Interviewer: The target is an FKBP-type peptidyl-prolyl cis-trans isomerase from Erwinia.

Target sequence: MITYKIPILELPMITISKASLRRLINGITLPLIFLVCGCQQTPHSVRVTPQSQDLSTSESANTSEIANANANANANANTRLDKTTKEYLQRFTKMKGTQKSPTGFWYHIDYIGDSPLPKNGTLDVVVKESLTNGDVITDMDAKGTVLTQPLADYPPVFKEALSKLRNHGSITIVVPPELAYKDKGMPPKIPPNATMVYTLRISESYSDKDTVNPH

Starting nanobody: QVQLVESGGALVQPGGSLRLSCAASGFTNGLWPMRWYRQAPGKEREWVAGISRLFSYTSYEDSVEGRFTISRDDARNTVYLQMNSLKPEDTAVYYCTKLEREPGSPVVYLYWGQGTQVTVSS

In silico complex, binder last:
Amino acid sequence: MITYKIPILELPMITISKASLRRLINGITLPLIFLVCGCQQTPHSVRVTPQSQDLSTSESANTSEIANANANANANANTRLDKTTKEYLQRFTKMKGTQKSPTGFWYHIDYIGDSPLPKNGTLDVVVKESLTNGDVITDMDAKGTVLTQPLADYPPVFKEALSKLRNHGSITIVVPPELAYKDKGMPPKIPPNATMVYTLRISESYSDKDTVNPH
Amino acid sequence: QVQLVESGGALVQPGGSLRLSCAASGFTNGLWPMRWYRQAPGKEREWVAGISRLFSYTSYEDSVEGRFTISRDDARNTVYLQMNSLKPEDTAVYYCTKLEREPGSPVVYLYWGQGTQVTVSS
């Protein structure tokens, strides 16, 4: 008997329901420019311009001893997180079904989903964002919230990951720092050079039959 | 009741700078991505910039890249648009937008603010 059990790094049952497809609201003057002028292409070439909160507050020289102690503590914490990341990746990559994206992140499709995603559709996505040591940065299930936006508007890593799913699917991805928050991180919760872990679940998708193209 | 309130529009000379703000209130999900659009007289609205919650990922329309910077303050549900090196062709009403799915409904609404006028004129 061939029965695939999807190892659950985190979570839960995925309830398949018959989703009613809904259209985005027609009549909004969305600016997909009708003008055929050769400006092509809407922002398909989405650039990754990470927004870092770089507060270069002028630090006075009289805090240099504190700055040195803080730098040493940060270096030790980063070394410990690096070890935790190696251990996490060893477990994750040994799990049956885990694959590496050509883009450079690891992924495991926890549940593929049931029905095809609509083209140019809007998705409700439940995101869990964590570090490899288990620290949770964002947990939308715990907050009872979802992220809703067109698939085309997701950052490239998430767009690629979500495109592997059907509606109601779930995927876990492990994203190296060069594809995530890089050397800046997002203080205070995300340190520099952090490997990130995401669980992405499509809770619903919406067709856009009557709307002009997404922005 | 939901609101998007833009502010900061003004008359400036070419080469000048402005910072626009968009405060969101009354939404059930304050973490959704937000975008700026603009509409010049006699033209259709065009997308200007967007910011994703994820990776703090930002994106820009080609003609403003390098001059405009979008940012957000999640604690205040506010998005900013820093506009530098302004040109006469940046003259427009600037709008912020937000998607909101009503609880218990499959309908997603796109909300627009009232807009703030930016005029770049010598």

Designer: Nothing here is measured; structures and outcomes alike are computed predictions.

Interviewer: Numbering each chain sequentially, what does R35N+R53W+Y109F do to the binder?

Designer: R35 grazes target Q149 and D153, R53 hydrogen-bonds to target T138, and Y109 has no steady partner. The mutant scores below the start, which remains the working design. It cannot be placed reliably, so contacts do not explain the drop.

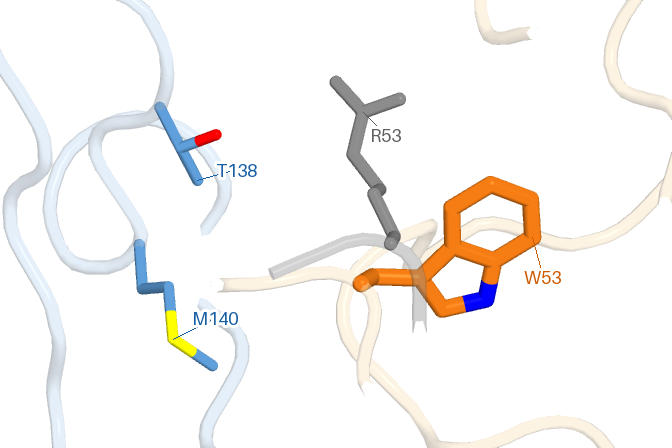
R53W near target T138 and M140, with the old side chain gray, the new one orange and target residues blue. Here and below, any dashes link polar atoms that lie close in one sampled model; the text follows the consensus of the predictions, so the two can differ.

Interviewer: What about R35L+S52N+F55Y?

Designer: R35 has those same light contacts, and S52 brushes target P155. F55 sits in a pocket of target V157, F158, A180, Y181 and Y198, its backbone hydrogen-bonded to Y181. Predicted affinity is lower, and the pose is uncertain. Burying a tyrosine hydroxyl may be costly, but that replacement is not isolated.

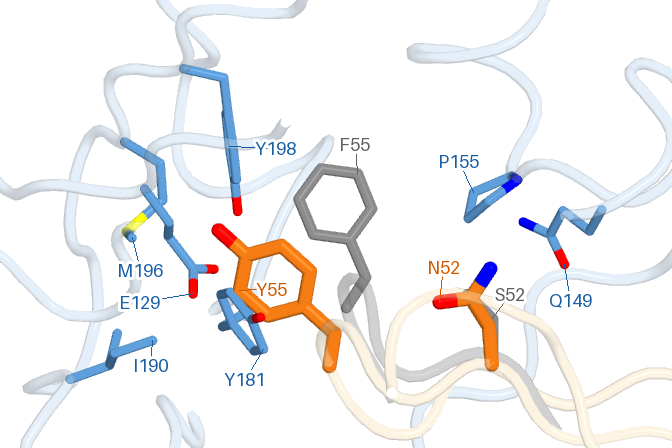
F55Y and S52N laid onto the earlier pose, near target P155, Y181 and Y198.

Interviewer: And L54I+F55I+L99F?

Designer: L54 rests against target F158, F55 fills the pocket, and L99 skims target T148. The predicted effect is negative, with no dependable pose. Isoleucine branches close to the backbone, so two in a row might fit this loop poorly.

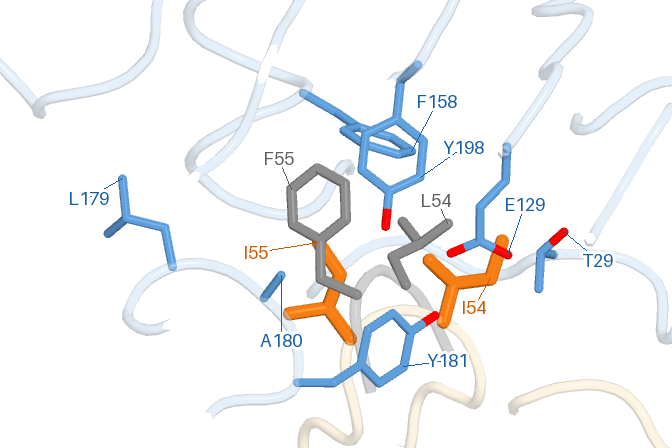
F55I and L54I with target F158, A180, Y181 and Y198.

Interviewer: How does L110D fare?

Designer: L110, in CDR3, makes no lasting target contact. The replacement is predicted to strengthen binding and enters the working design. In a shifted pose, D110 forms a backbone-to-backbone hydrogen bond with target I6, while binder L31 gains target V127 and binder L99 gains target Q149. Since the bond does not use the carboxylate, aspartate probably helps indirectly, perhaps by suiting an exposed position as the strands pair.

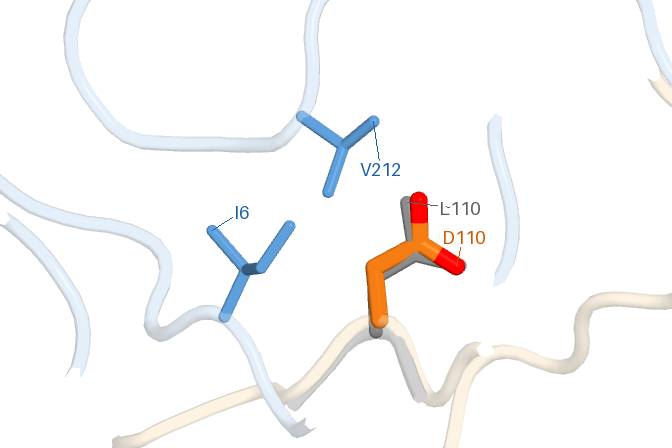
L110D near target I6 and V212, with the old binder laid onto the new pose.

Interviewer: What happens with S52D+L54H+F55W?

Designer: S52 now lies against target P155, L54 against target F158, and F55 also reaches target V175 and L179. This mutant scores far below the working design and has no trustworthy placement. Plausibly, polar groups and a bulkier ring suit this hydrophobic patch badly.

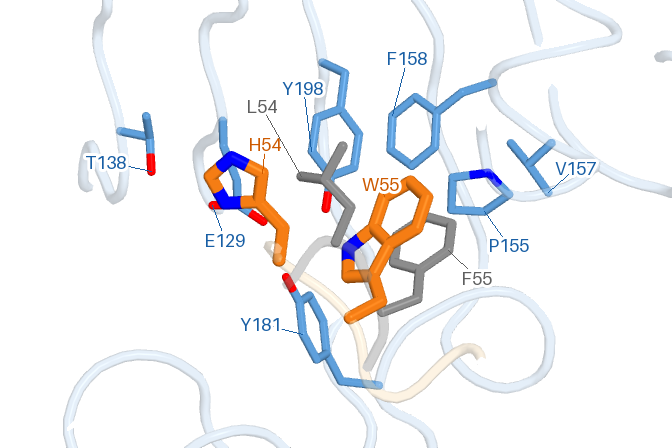
F55W and L54H laid onto the earlier pose, near target P155, F158 and Y181.

Interviewer: And F55I by itself?

Designer: F55 contacts target V157, F158, V175, L179, A180, Y181 and Y198. With isoleucine, predicted affinity is lower. I55 keeps only F158, A180 and Y181, and loses the backbone hydrogen bond. The pose moves, bringing binder L54 to target Y154 but undoing the recent gains of binder L31 and L99. In this setting, isoleucine seems to seat the loop less well.

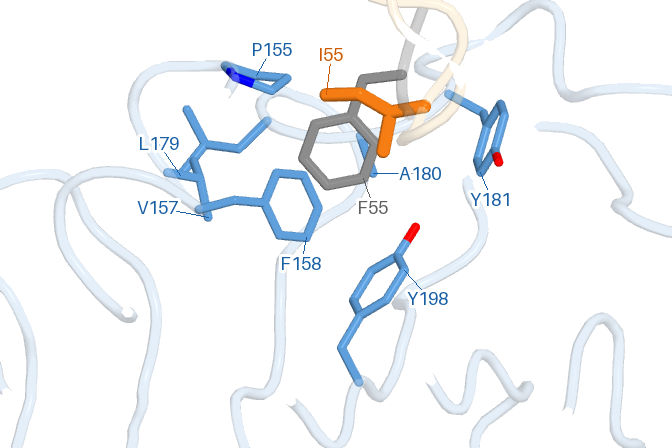
F55I among target V157, F158, A180, Y181 and Y198.

Interviewer: What does L31I+P33S+F55L do?

Designer: In CDR1, L31 touches target V127, T138, M140 and L147, and P33 just reaches target Q149; F55 occupies the pocket. The predicted effect is strongly positive, and all three replacements join the working design. The pose shifts, and I31 has no steady contact, but neighboring W32 takes up target T138 and M140. S33 hydrogen-bonds to target Q149, and binder R35 gains a salt bridge with target D153. L55 nestles against target P155, F158, A180 and Y181, keeping the backbone bond. Removing proline may free CDR1 to settle, though no single replacement can take the credit.

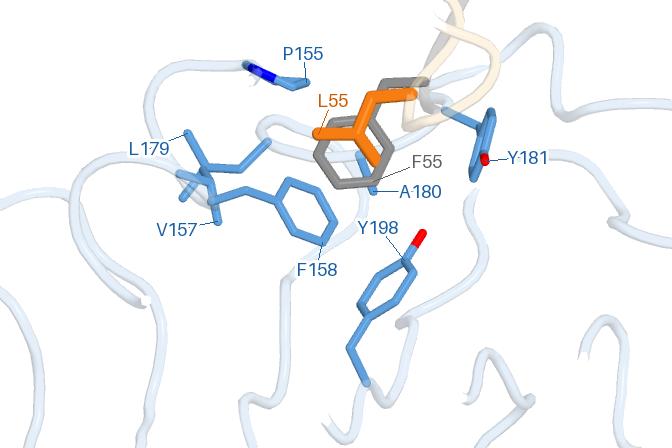
F55L among target P155, F158, A180 and Y181.

Interviewer: How about L54I+R101Y+Y109R?

Designer: L54 contacts target Y154, P155 and F158. R101 makes a salt bridge with target D124 and a hydrogen bond to target Y206, and Y109 lies along target K5, I6 and P7. Predicted affinity is much lower, and the pose is unresolved. Tyrosine cannot keep the salt bridge, and arginine near target K5 could be repelled; either might contribute.

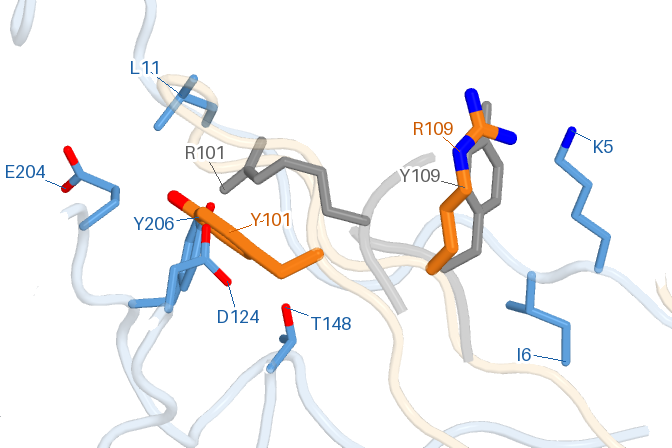
R101Y and Y109R laid onto the earlier pose, near target K5, D124 and Y206.

Interviewer: And E102Y+P106F+Y111D?

Designer: E102 forms a salt bridge with target K5, P106 grazes target L11, and Y111 leans on target T3 and K5. The mutant scores about level with the working design and is not kept. In a shifted pose, Y102 meets target G144 and T145, F106 meets target P7, and D111 has no steady partner. Binder L99 gains a backbone bond with target T148 while binder L4 loses one to target T3, so gains may offset losses.

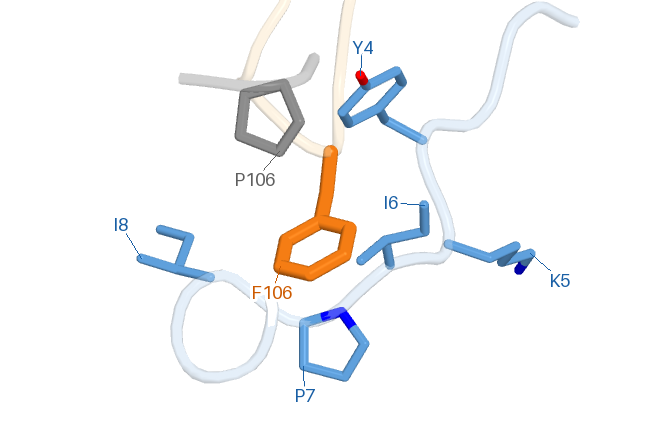
P106F near target K5, I6 and P7, with the old binder laid onto the new pose.

Interviewer: What comes of V107P?

Designer: V107 rests on target P7. Proline here is predicted to weaken binding. It contacts target V212 instead, and as the pose shifts, binder L4, V5 and E102 lose their links to target T3, M1 and K5. Its rigid ring may bend CDR3 away from the target's N-terminal strand.

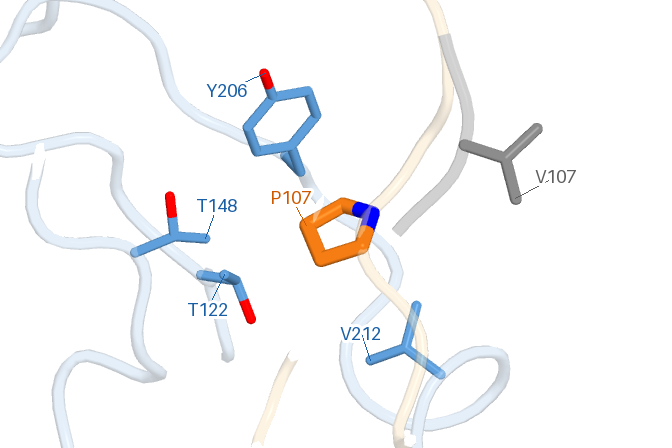
V107P near target T148, Y206 and V212, with the old binder laid onto the new pose.

Interviewer: And S33Y+L55F+V108M?

Designer: S33 bonds to target Q149, L55 holds the pocket, and V108 touches target T148 and Y206 while pairing backbones with target I8. Predicted affinity is essentially unchanged, so the working design stays. Y33 hydrogen-bonds to target D153, F55 reaches more of the pocket, and M108 adds packing with target I8 and T122. However, binder R35 loses its salt bridge with target D153, which may cancel any benefit.

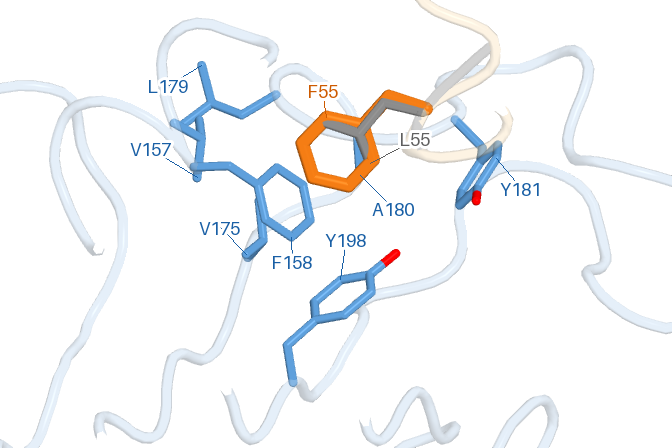
L55F among target V157, F158, V175, Y181 and Y198.

Interviewer: What about L55E+L99H+E100A?

Designer: L55 is in the pocket, L99 lies across target T148, Q149 and P150, and E100 brushes target T148. The predicted effect is strongly negative, and no reliable pose emerges. Putting a charge in a hydrophobic pocket is a likely cause, though the other replacements may share the blame.

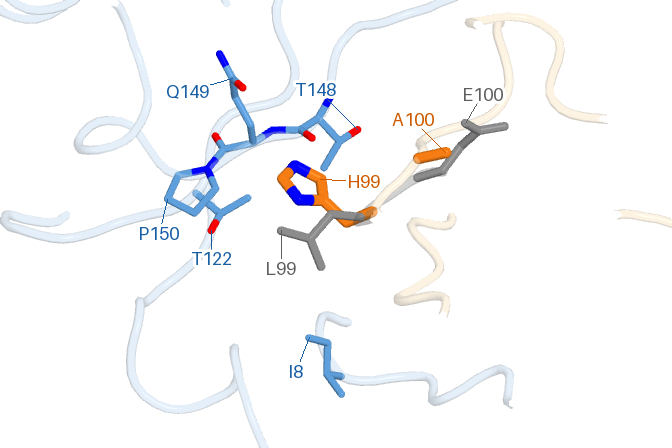
L99H and E100A laid onto the earlier pose, near target T148, Q149 and P150.

Interviewer: How does L99G+V108I+D110P compare?

Designer: L99 covers target T148 through P150, while V108 and D110 pair backbones with target I8 and I6. It scores below the working design. G99 gains a backbone bond with target T148, but the pose shifts and the bonds to I8 and I6 both disappear. Proline lacks an amide hydrogen and fits strands poorly, which could explain the lost pairing.

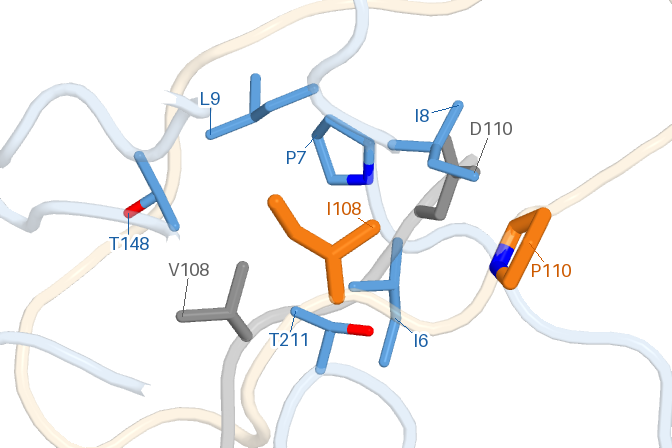
V108I and D110P near target I6, I8 and T148, with the old binder laid onto the new pose.

Interviewer: And L55G?

Designer: L55 contacts target P155, F158, A180 and Y181. Glycine is predicted to weaken binding greatly, leaving the pose undetermined. This lone replacement suggests that the side chain is an anchor: glycine would empty the pocket and loosen the loop.

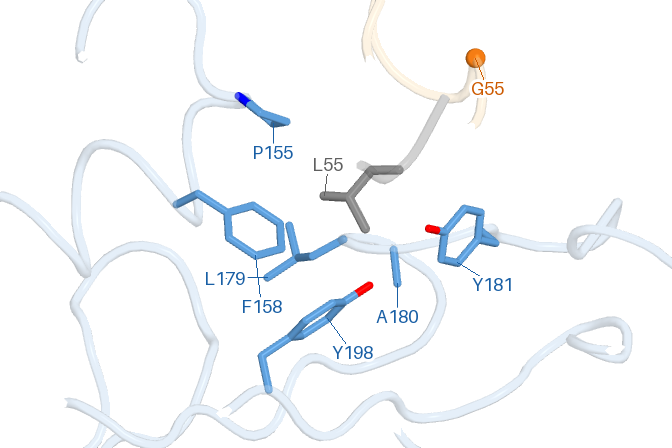
L55G laid onto the earlier pose, near target P155, F158 and Y181.

Interviewer: What does N29I do?

Designer: N29, in CDR1, hydrogen-bonds to target T145 and the backbone of target V146. The predicted effect is negative. I29 finds no steady partner, and the pose shifts, with binder R53 gaining target T138 as binder W32 loses it. The amide probably matters because it makes bonds that a hydrocarbon side chain cannot.

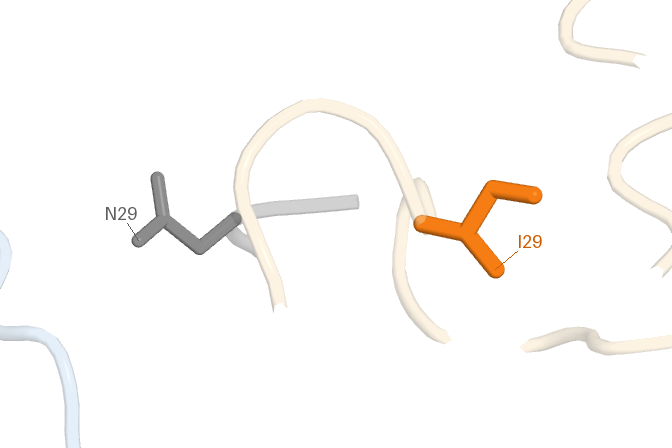
N29I with the old binder laid onto the new pose and no target residue close enough to draw.

Interviewer: And L55I?

Designer: L55 has those pocket contacts and its backbone bond to target Y181. The predicted effect is about neutral, and leucine stays. I55 preserves both packing and bond, although the pose shifts and some outer contacts are traded. Isoleucine lacks that bond in the earlier F55I mutant, so its fit seems to depend on the surrounding design.

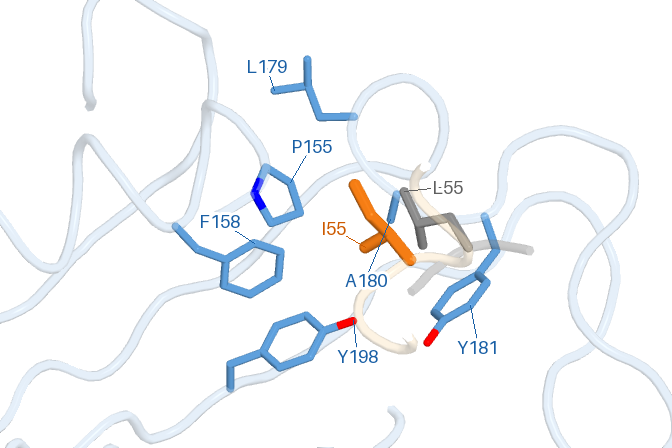
L55I among target P155, F158, A180 and Y181.

Interviewer: Which design is best overall?

Designer: The one carrying L31I+P33S+F55L+L110D. It scores far above the start, and its predicted interface is moderately confident.

Its sequence: QVQLVESGGALVQPGGSLRLSCAASGFTNGIWSMRWYRQAPGKEREWVAGISRLLSYTSYEDSVEGRFTISRDDARNTVYLQMNSLKPEDTAVYYCTKLEREPGSPVVYDYWGQGTQVTVSS

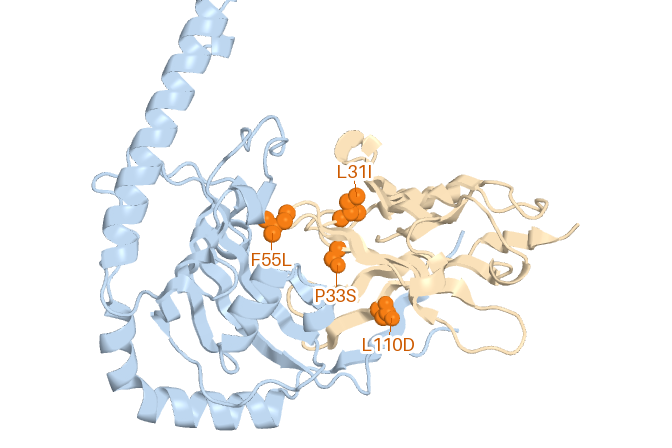
The whole final complex, with the target pale blue, the binder pale orange and side chains that differ from the start as orange spheres.

Interviewer: What does this target want from a binder?

Designer: The predictions favor a hydrophobic anchor at binder position 55, against target F158, A180 and Y181, supported by binder L54 and Y57. Leucine serves, isoleucine matches it in the final setting, and phenylalanine does about as well alongside other replacements.

They also favor a CDR3 whose backbone at 108 and 110 pairs with target I8 and I6, with aspartate preferred to leucine at 110. Polar partners surround these anchors: binder N29 for target T145, S33 for target Q149, R35 for target D153 and R101 for target D124.

They disfavor glycine at binder position 55, isoleucine at 29 and proline at 107. Less certainly, since the evidence comes from combined replacements, they argue against charge or oversized rings in the pocket, proline at 110 and giving up R101.